# Tuning a minibinder against a Cryobacterium single-stranded DNA-binding protein

Our target is a single-stranded DNA-binding protein from Cryobacterium, or possibly one domain of it: MTLHTQQSLSGFIASEAQQSVTENGETRFSVRIGQPHFRREDNGSFTVLEPTFHDLVAYRATADRALTRFAKGDSFIAEGYVRNFEIERDGEIIQREEFIAKKIGHDLARTNYDVDRKTRRSATGPERDASAVQQVISAEATPVRTGSSVLGI

Our starting design is a 71-residue helical minibinder: QEEISEEEYDLFLFAANLFEDLKEFLAEEGMPDMSDIEILRNIFKNFGKTAKKGKGFTARFYYFARDYLLQ

In silico complex, binder last:
Amino acid sequence: MTLHTQQSLSGFIASEAQQSVTENGETRFSVRIGQPHFRREDNGSFTVLEPTFHDLVAYRATADRALTRFAKGDSFIAEGYVRNFEIERDGEIIQREEFIAKKIGHDLARTNYDVDRKTRRSATGPERDASAVQQVISAEATPVRTGSSVLGI
Amino acid sequence: QEEISEEEYDLFLFAANLFEDLKEFLAEEGMPDMSDIEILRNIFKNFGKTAKKGKGFTARFYYFARDYLLQ
Repeated sequence: MTLHTQQSLSGFIASEAQQSVTENGETRFSVRIGQPHFRREDNGSFTVLEPTFHDLVAYRATADRALTRFAKGDSFIAEGYVRNFEIERDGEIIQREEFIAKKIGHDLARTNYDVDRKTRRSATGPERDASAVQQVISAEATPVRTGSSVLGI
Repeated sequence: QEEISEEEYDLFLFAANLFEDLKEFLAEEGMPDMSDIEILRNIFKNFGKTAKKGKGFTARFYYFARDYLLQ
């Protein structure tokens, strides 16, 4: 008997989440995610490449939970698969790609949270501050935002 | 009562994620331990090499890092 594995995806949430409902009445969660890219150079230096952005989608119970548990900037790890499909826009066929997250969780090393094993508790995803040393992050300390946007493109 | 633009806030969130991802990348590549300041300077230097004046994501991040993270 061998170890079973599936595809994984990691990155950060790059947009406000969008909620919709499928034809079968199932909850659909959709969000943009981002990934930084790096390359080691032969001379011992490194290059930070242009980041990429992608669609991540979840359904049913995963979607229900994700809609209230993830915020822009959160680091995540998801398990699932890539779905490729075509859409028609302005008479052209456009190739689209989505990661279908069967499971999604916060990246443990990047997220300060408690696990509620017996009672429901209200919790916000803390901002993770990679550039500032030792910052206590809370929802009340989050800078005020004046609108909605998507990172990149 | 000071407001940050939505774009500036998004760039801040990206910077935080980039810093942690870069630290992990450097560790995996067997590179020597770098101080937080050395990491920030390397990020800034790398983006400065590829930044273009104008609206590209790399350019927006370069100017954000210059104005908010480095002098």

The site offers exposed strand phenylalanines at 12, 38 and 46, with Lys72, Arg40 and Arg110 nearby. The binder's first helix lays greasy and acidic side chains across this surface, while its second and third meet the stretch from target Phe46 to Phe53.

All the structures and outcomes here are computed; none is measured. We compare each candidate with the best design so far, which we call the reference.

## Histidine in place of Asn17, tyrosine in place of Leu26

Predicted binding is stronger, and this candidate becomes the reference. Both mutations sit in the first helix. Histidine keeps asparagine's hydrogen bonds to target Ser75 and the Gly73 backbone, still touches target Phe12, and now also rests against Ser75. Tyrosine takes over leucine's contact with target Phe46. Rings plausibly suit these aromatic neighbors, but the pose shifts, and we cannot divide the credit.

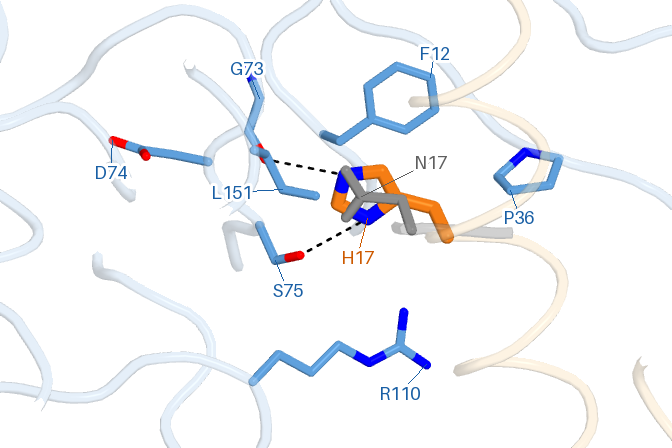
Histidine in place of Asn17, with the old side chain gray, the new one orange, and target residues including Phe12, Gly73 and Ser75 blue. Dashes in these pictures mark polar contacts in a single prediction; the text counts only contacts that most of the models share.

## Valine in place of Ile4, serine in place of Glu24

The modelled interaction is about the same, so the reference stays. Loop position 4 makes no lasting contact either way. Serine trades a salt bridge with target Arg110 for a hydrogen bond, while removing a negative charge near target Asp107. Those effects may cancel.

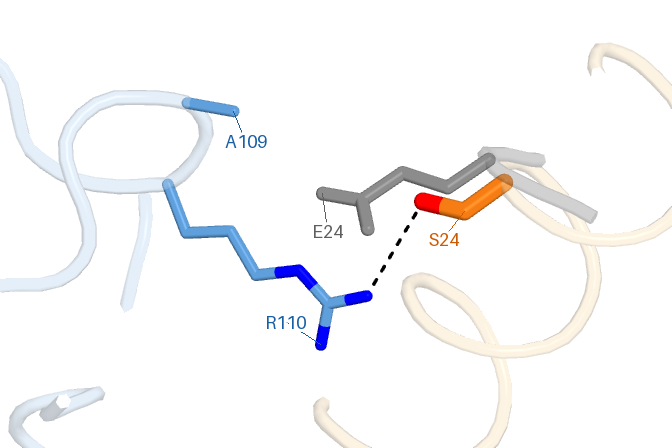
Serine in place of Glu24, beside target Ala109 and Arg110.

## Phenylalanine in place of Leu13, arginine in place of Tyr26

Predicted binding is far weaker. In the reference, Leu13 lies against target Lys72 and Gly73, and Tyr26 against Phe46. This candidate has no reliable placement on the target, so contacts cannot tell us which mutation hurts.

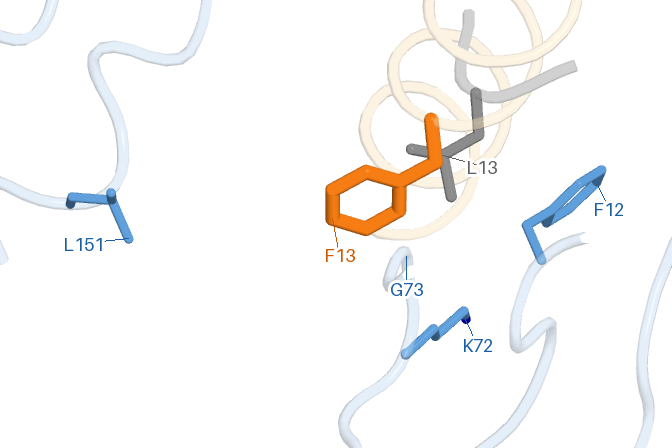
Phenylalanine in place of Leu13, with target Phe12, Lys72 and Gly73.

## Asparagine in place of Asp10, leucine in place of Phe12

We see essentially no change in predicted binding, and keep the reference. Asparagine replaces the salt bridge to target Lys72 with a hydrogen bond, apparently an adequate substitute. The binder's Phe12 only grazes target Leu151, and leucine finds no regular partner.

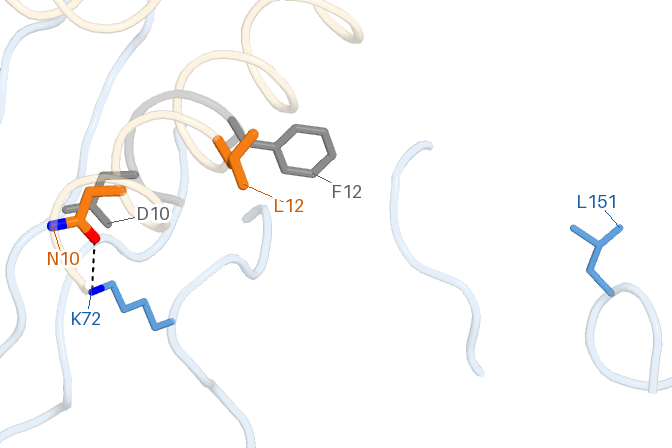
Asparagine in place of Asp10 and leucine in place of binder Phe12, with target Lys72 and Leu151.

## Lysine in place of Asp10, leucine in place of Glu24

This pair is computed to be unfavorable. The salt bridges to target Lys72 and Arg110 both disappear: lysine merely brushes target Phe53, and leucine makes no stable contact. Neutral polar residues were tolerated at both positions, which suggests that these basic partners want at least a hydrogen-bond acceptor.

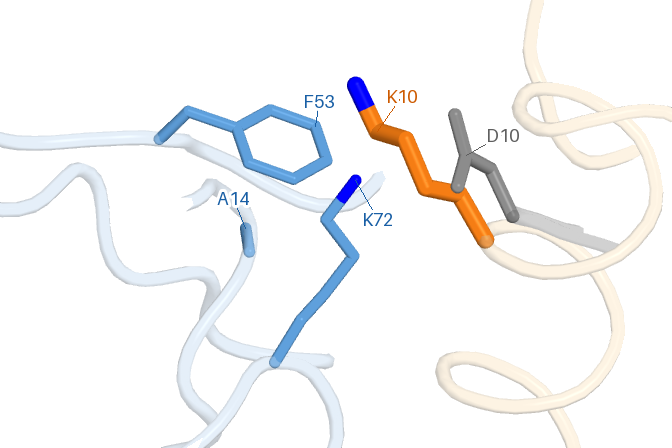
Lysine in place of Asp10, with target Ala14, Phe53 and Lys72.

## Tyrosine in place of Phe12, threonine in place of Phe25

The modelled interaction gets stronger, giving us a new reference. The binder's Tyr12 has no consistent target contact. Farther along the first helix, Phe25 lay against target Phe38 and Arg40; threonine touches Phe38 and Phe46. The pose shifts, bringing binder Asp21 against target Phe38 and binder Ile43 against Phe46. The smaller side chain may allow a better fit, though it is not tested alone.

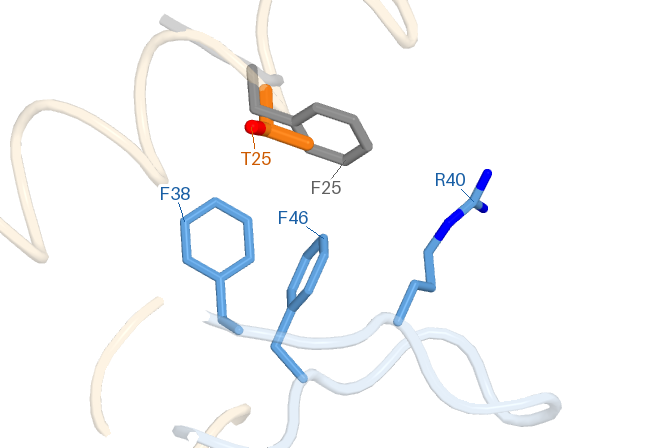
Threonine in place of Phe25, among target Phe38, Arg40 and Phe46.

## Tryptophan in place of Phe14, phenylalanine in place of Tyr62

Here predicted binding is stronger, and we carry both mutations forward. Tryptophan meets the same target residues as its predecessor, Pro36, Val48 and Pro51, and its broader ring may cover that nonpolar patch more fully. In the third helix, position 62 gives up target Val48, which binder Phe47 now touches. Either mutation could contribute.

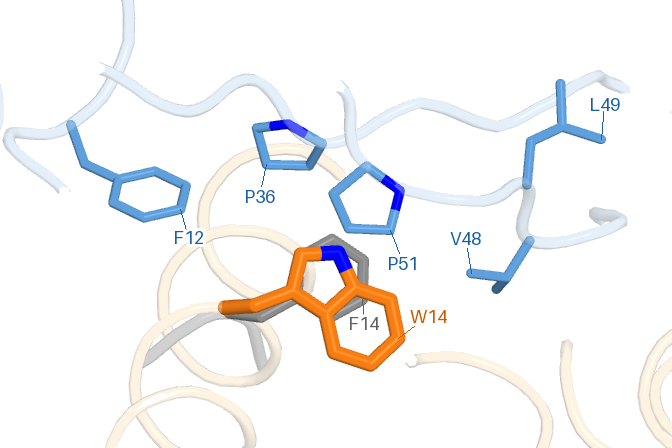
Tryptophan in place of Phe14, with target Pro36, Val48 and Pro51.

## Glutamine in place of Glu6, isoleucine in place of Leu18

This candidate is computed to be strongly unfavorable, with no trustworthy pose. Glu6 had paired with target Lys72, while Leu18 rested on Pro36 and Val48. Isoleucine branches nearer the backbone and might fit poorly, but we have no contacts to check that against.

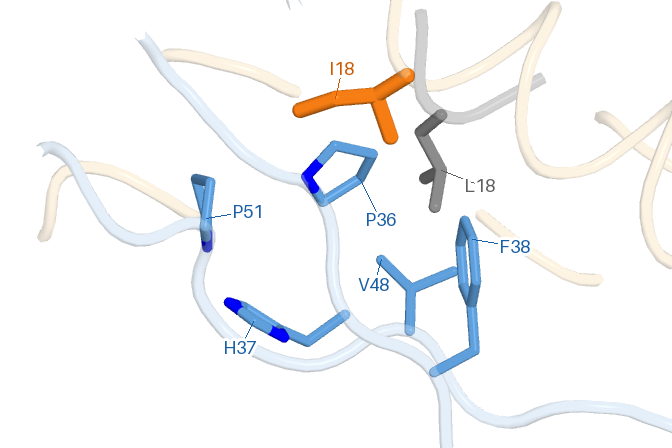
Isoleucine in place of Leu18, with target Pro36, Phe38 and Val48.

## Tyrosine in place of Leu13, glutamine in place of Tyr26

The modelled interaction gets much weaker. Tyr13 keeps leucine's partners, target Lys72 and Gly73, and adds target Phe12. Glutamine, however, loses target Phe46, as does binder Thr25 in the shifted pose. Crowding at 13 and a missing ring at 26 are both plausible causes.

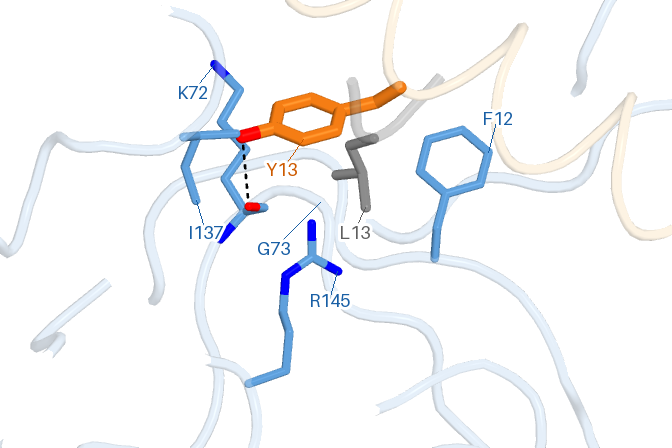
Tyrosine in place of Leu13 near target Phe12, Lys72 and Gly73, with the old binder laid onto the new pose.

## Tryptophan in place of Glu20, glutamate in place of Asn42

Predicted binding comes out far weaker. Tryptophan lies against target Arg110, as glutamate did. In the second helix, Asn42 touched target Ser45 and hydrogen-bonded to the Phe46 backbone; Glu42 simply rests against Phe46. A carboxylate cannot donate a hydrogen bond as an amide can, which may matter here. The pose also moves, separating binder Trp14 from target Pro36.

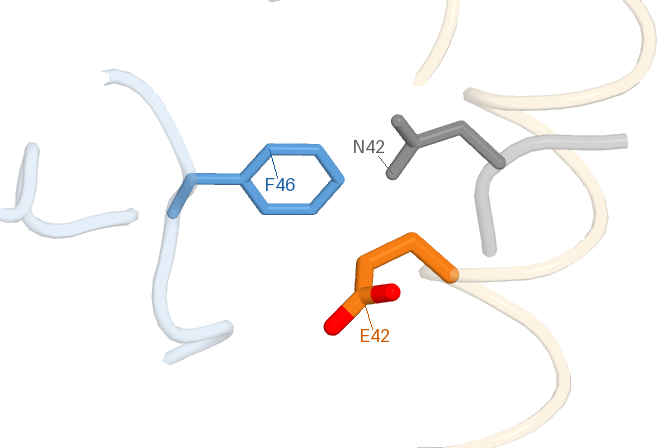
Glutamate in place of Asn42 beside target Phe46, with the old binder laid onto the new pose.

## Valine in place of Thr25, threonine in place of Ser35

The computed interaction holds level, and the reference stands. Valine resembles threonine in shape and keeps target Phe38 and Phe46, so the hydroxyl seems dispensable. Loop position 35 has no settled contact in either form.

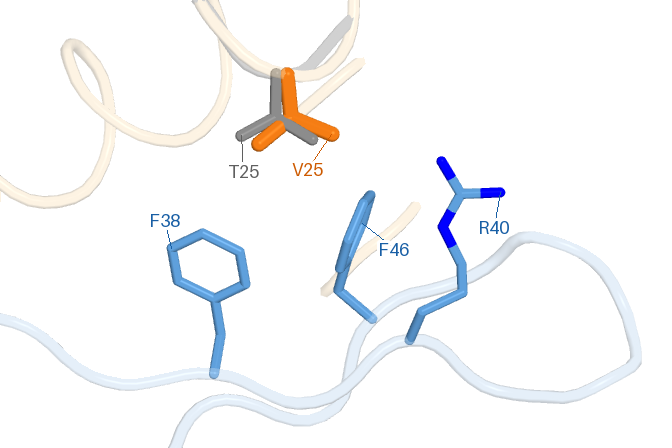
Valine in place of Thr25 among target Phe38, Arg40 and Phe46, with the old binder laid onto the new pose.

## Isoleucine in place of Leu13, tryptophan in place of Glu20

Predicted binding is about unchanged, so neither mutation is adopted. Isoleucine retains target Lys72 and Gly73 and reaches target Phe12, although binder His17 loses its hydrogen bond to Ser75. Trp20 again lies on target Arg110. Since it is tolerated here, Glu42 becomes the likelier cause of the earlier loss.

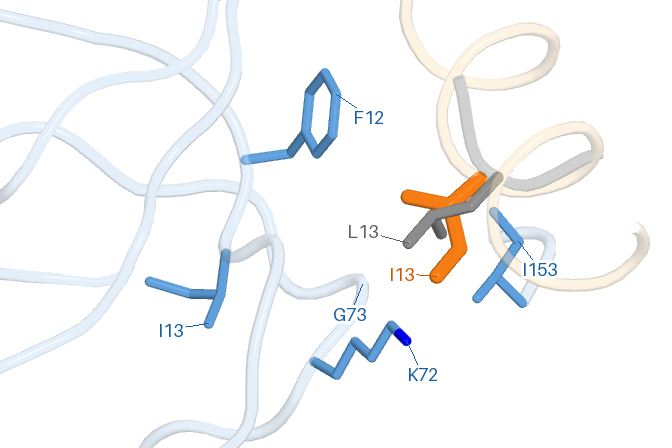
Isoleucine in place of Leu13, with target Phe12, Lys72 and Gly73.

## Arginine in place of Tyr26, lysine in place of Thr58

Together these are computed to be highly unfavorable. Arginine still touches target Phe46 and adds a hydrogen bond to the Gly44 backbone. In the third helix, Thr58 nestled against target Val48, Leu49 and Glu50, hydrogen-bonding to the last; the long lysine keeps none of this. That loss may matter, but arginine at 26 has now appeared twice with much weaker predicted binding.

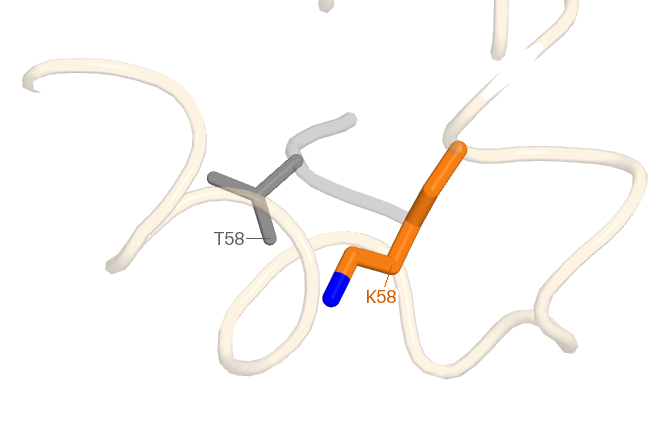
Lysine in place of Thr58, with the old binder laid onto the new pose and no target residue close enough to draw.

## Asparagine in place of His17, phenylalanine in place of Tyr26

The modelled interaction gets weaker. Asparagine keeps target Phe12 and Ser75 and reaches Pro36 and Arg110, but loses the hydrogen bond to the Gly73 backbone. Phenylalanine keeps target Phe46 and adds Arg40, while the pose shifts and binder Thr25 leaves Phe46. This supports histidine and tyrosine as a pair without separating their effects.

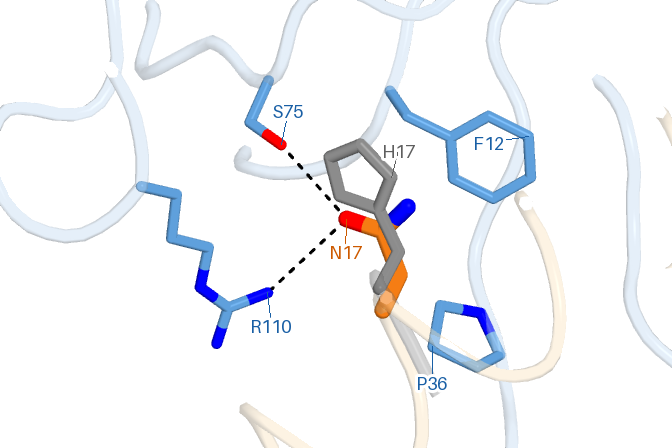
Asparagine in place of His17 near target Phe12, Pro36, Ser75 and Arg110, with the old binder laid onto the new pose.

## Aspartate in place of Glu29, isoleucine in place of Phe47

With these mutations, predicted binding is weaker. Aspartate keeps the charge but loses the salt bridge to target Arg40, perhaps because it is too short. In the second helix, isoleucine loses phenylalanine's contact with target Val48. The pose shifts, and either loss could be responsible.

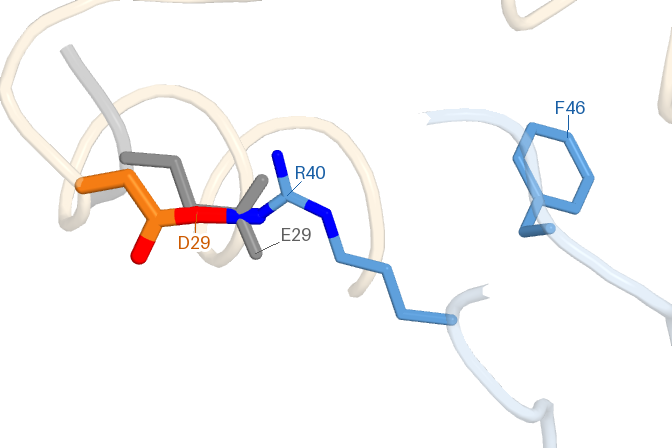
Aspartate in place of Glu29, with target Arg40 and Phe46.

## Serine in place of Glu6, aspartate in place of Glu24

This pair is computed to be roughly neutral, leaving the reference as it is. Aspartate preserves the salt bridge to target Arg110. Serine gives up the one to Lys72 at little apparent cost, which points toward Ile18 as the problem in the earlier candidate with Gln6.

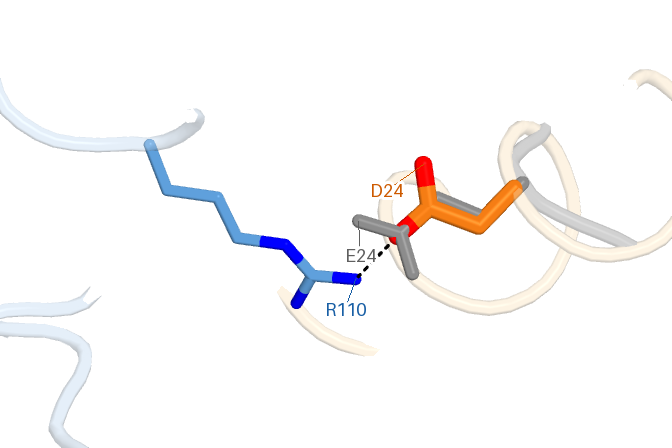
Aspartate in place of Glu24, beside target Arg110.

## What this target wants

The best design is the reference carrying Tyr12, Trp14, His17, Thr25, Tyr26 and Phe62: QEEISEEEYDLYLWAAHLFEDLKETYAEEGMPDMSDIEILRNIFKNFGKTAKKGKGFTARFFYFARDYLLQ

Its predicted binding is far stronger than that of the starting design, and its interface is modelled with confidence.

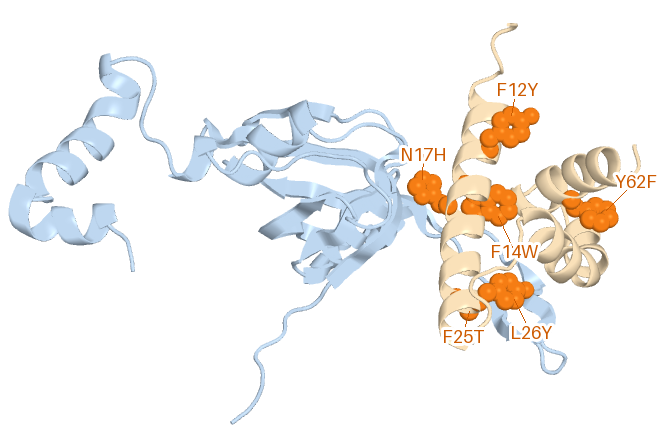
The final complex, with the target pale blue, the binder pale orange, and side chains that differ from the start as orange spheres.

Remembering that our mutations come in pairs, the predictions favor a largely nonpolar center on the first helix. That means a broad ring at 14 and leucine at 18 over target Pro36 and Val48. Around target Phe38 and Phe46, it means leucine at 22, a small branched residue at 25 and tyrosine at 26. Leucine or isoleucine suits 13, and histidine at 17 combines packing on target Phe12 with hydrogen bonds to Gly73 and Ser75.

At the edges, the predictions favor acids or hydrogen-bond acceptors at 10 and 24, facing target Lys72 and Arg110, and the reach of glutamate at 29 for Arg40. From the other helices, Asn42, Phe47 and Thr58 are worth keeping against the target strand from Ser45 onward. Binder positions 4, 6, 12, 20 and 35 appear more forgiving.

The mutations to be wary of all appear in candidates with weaker predicted binding: aromatics at 13, isoleucine at 18, arginine or glutamine at 26, glutamate at 42, and lysine at 10 or 58.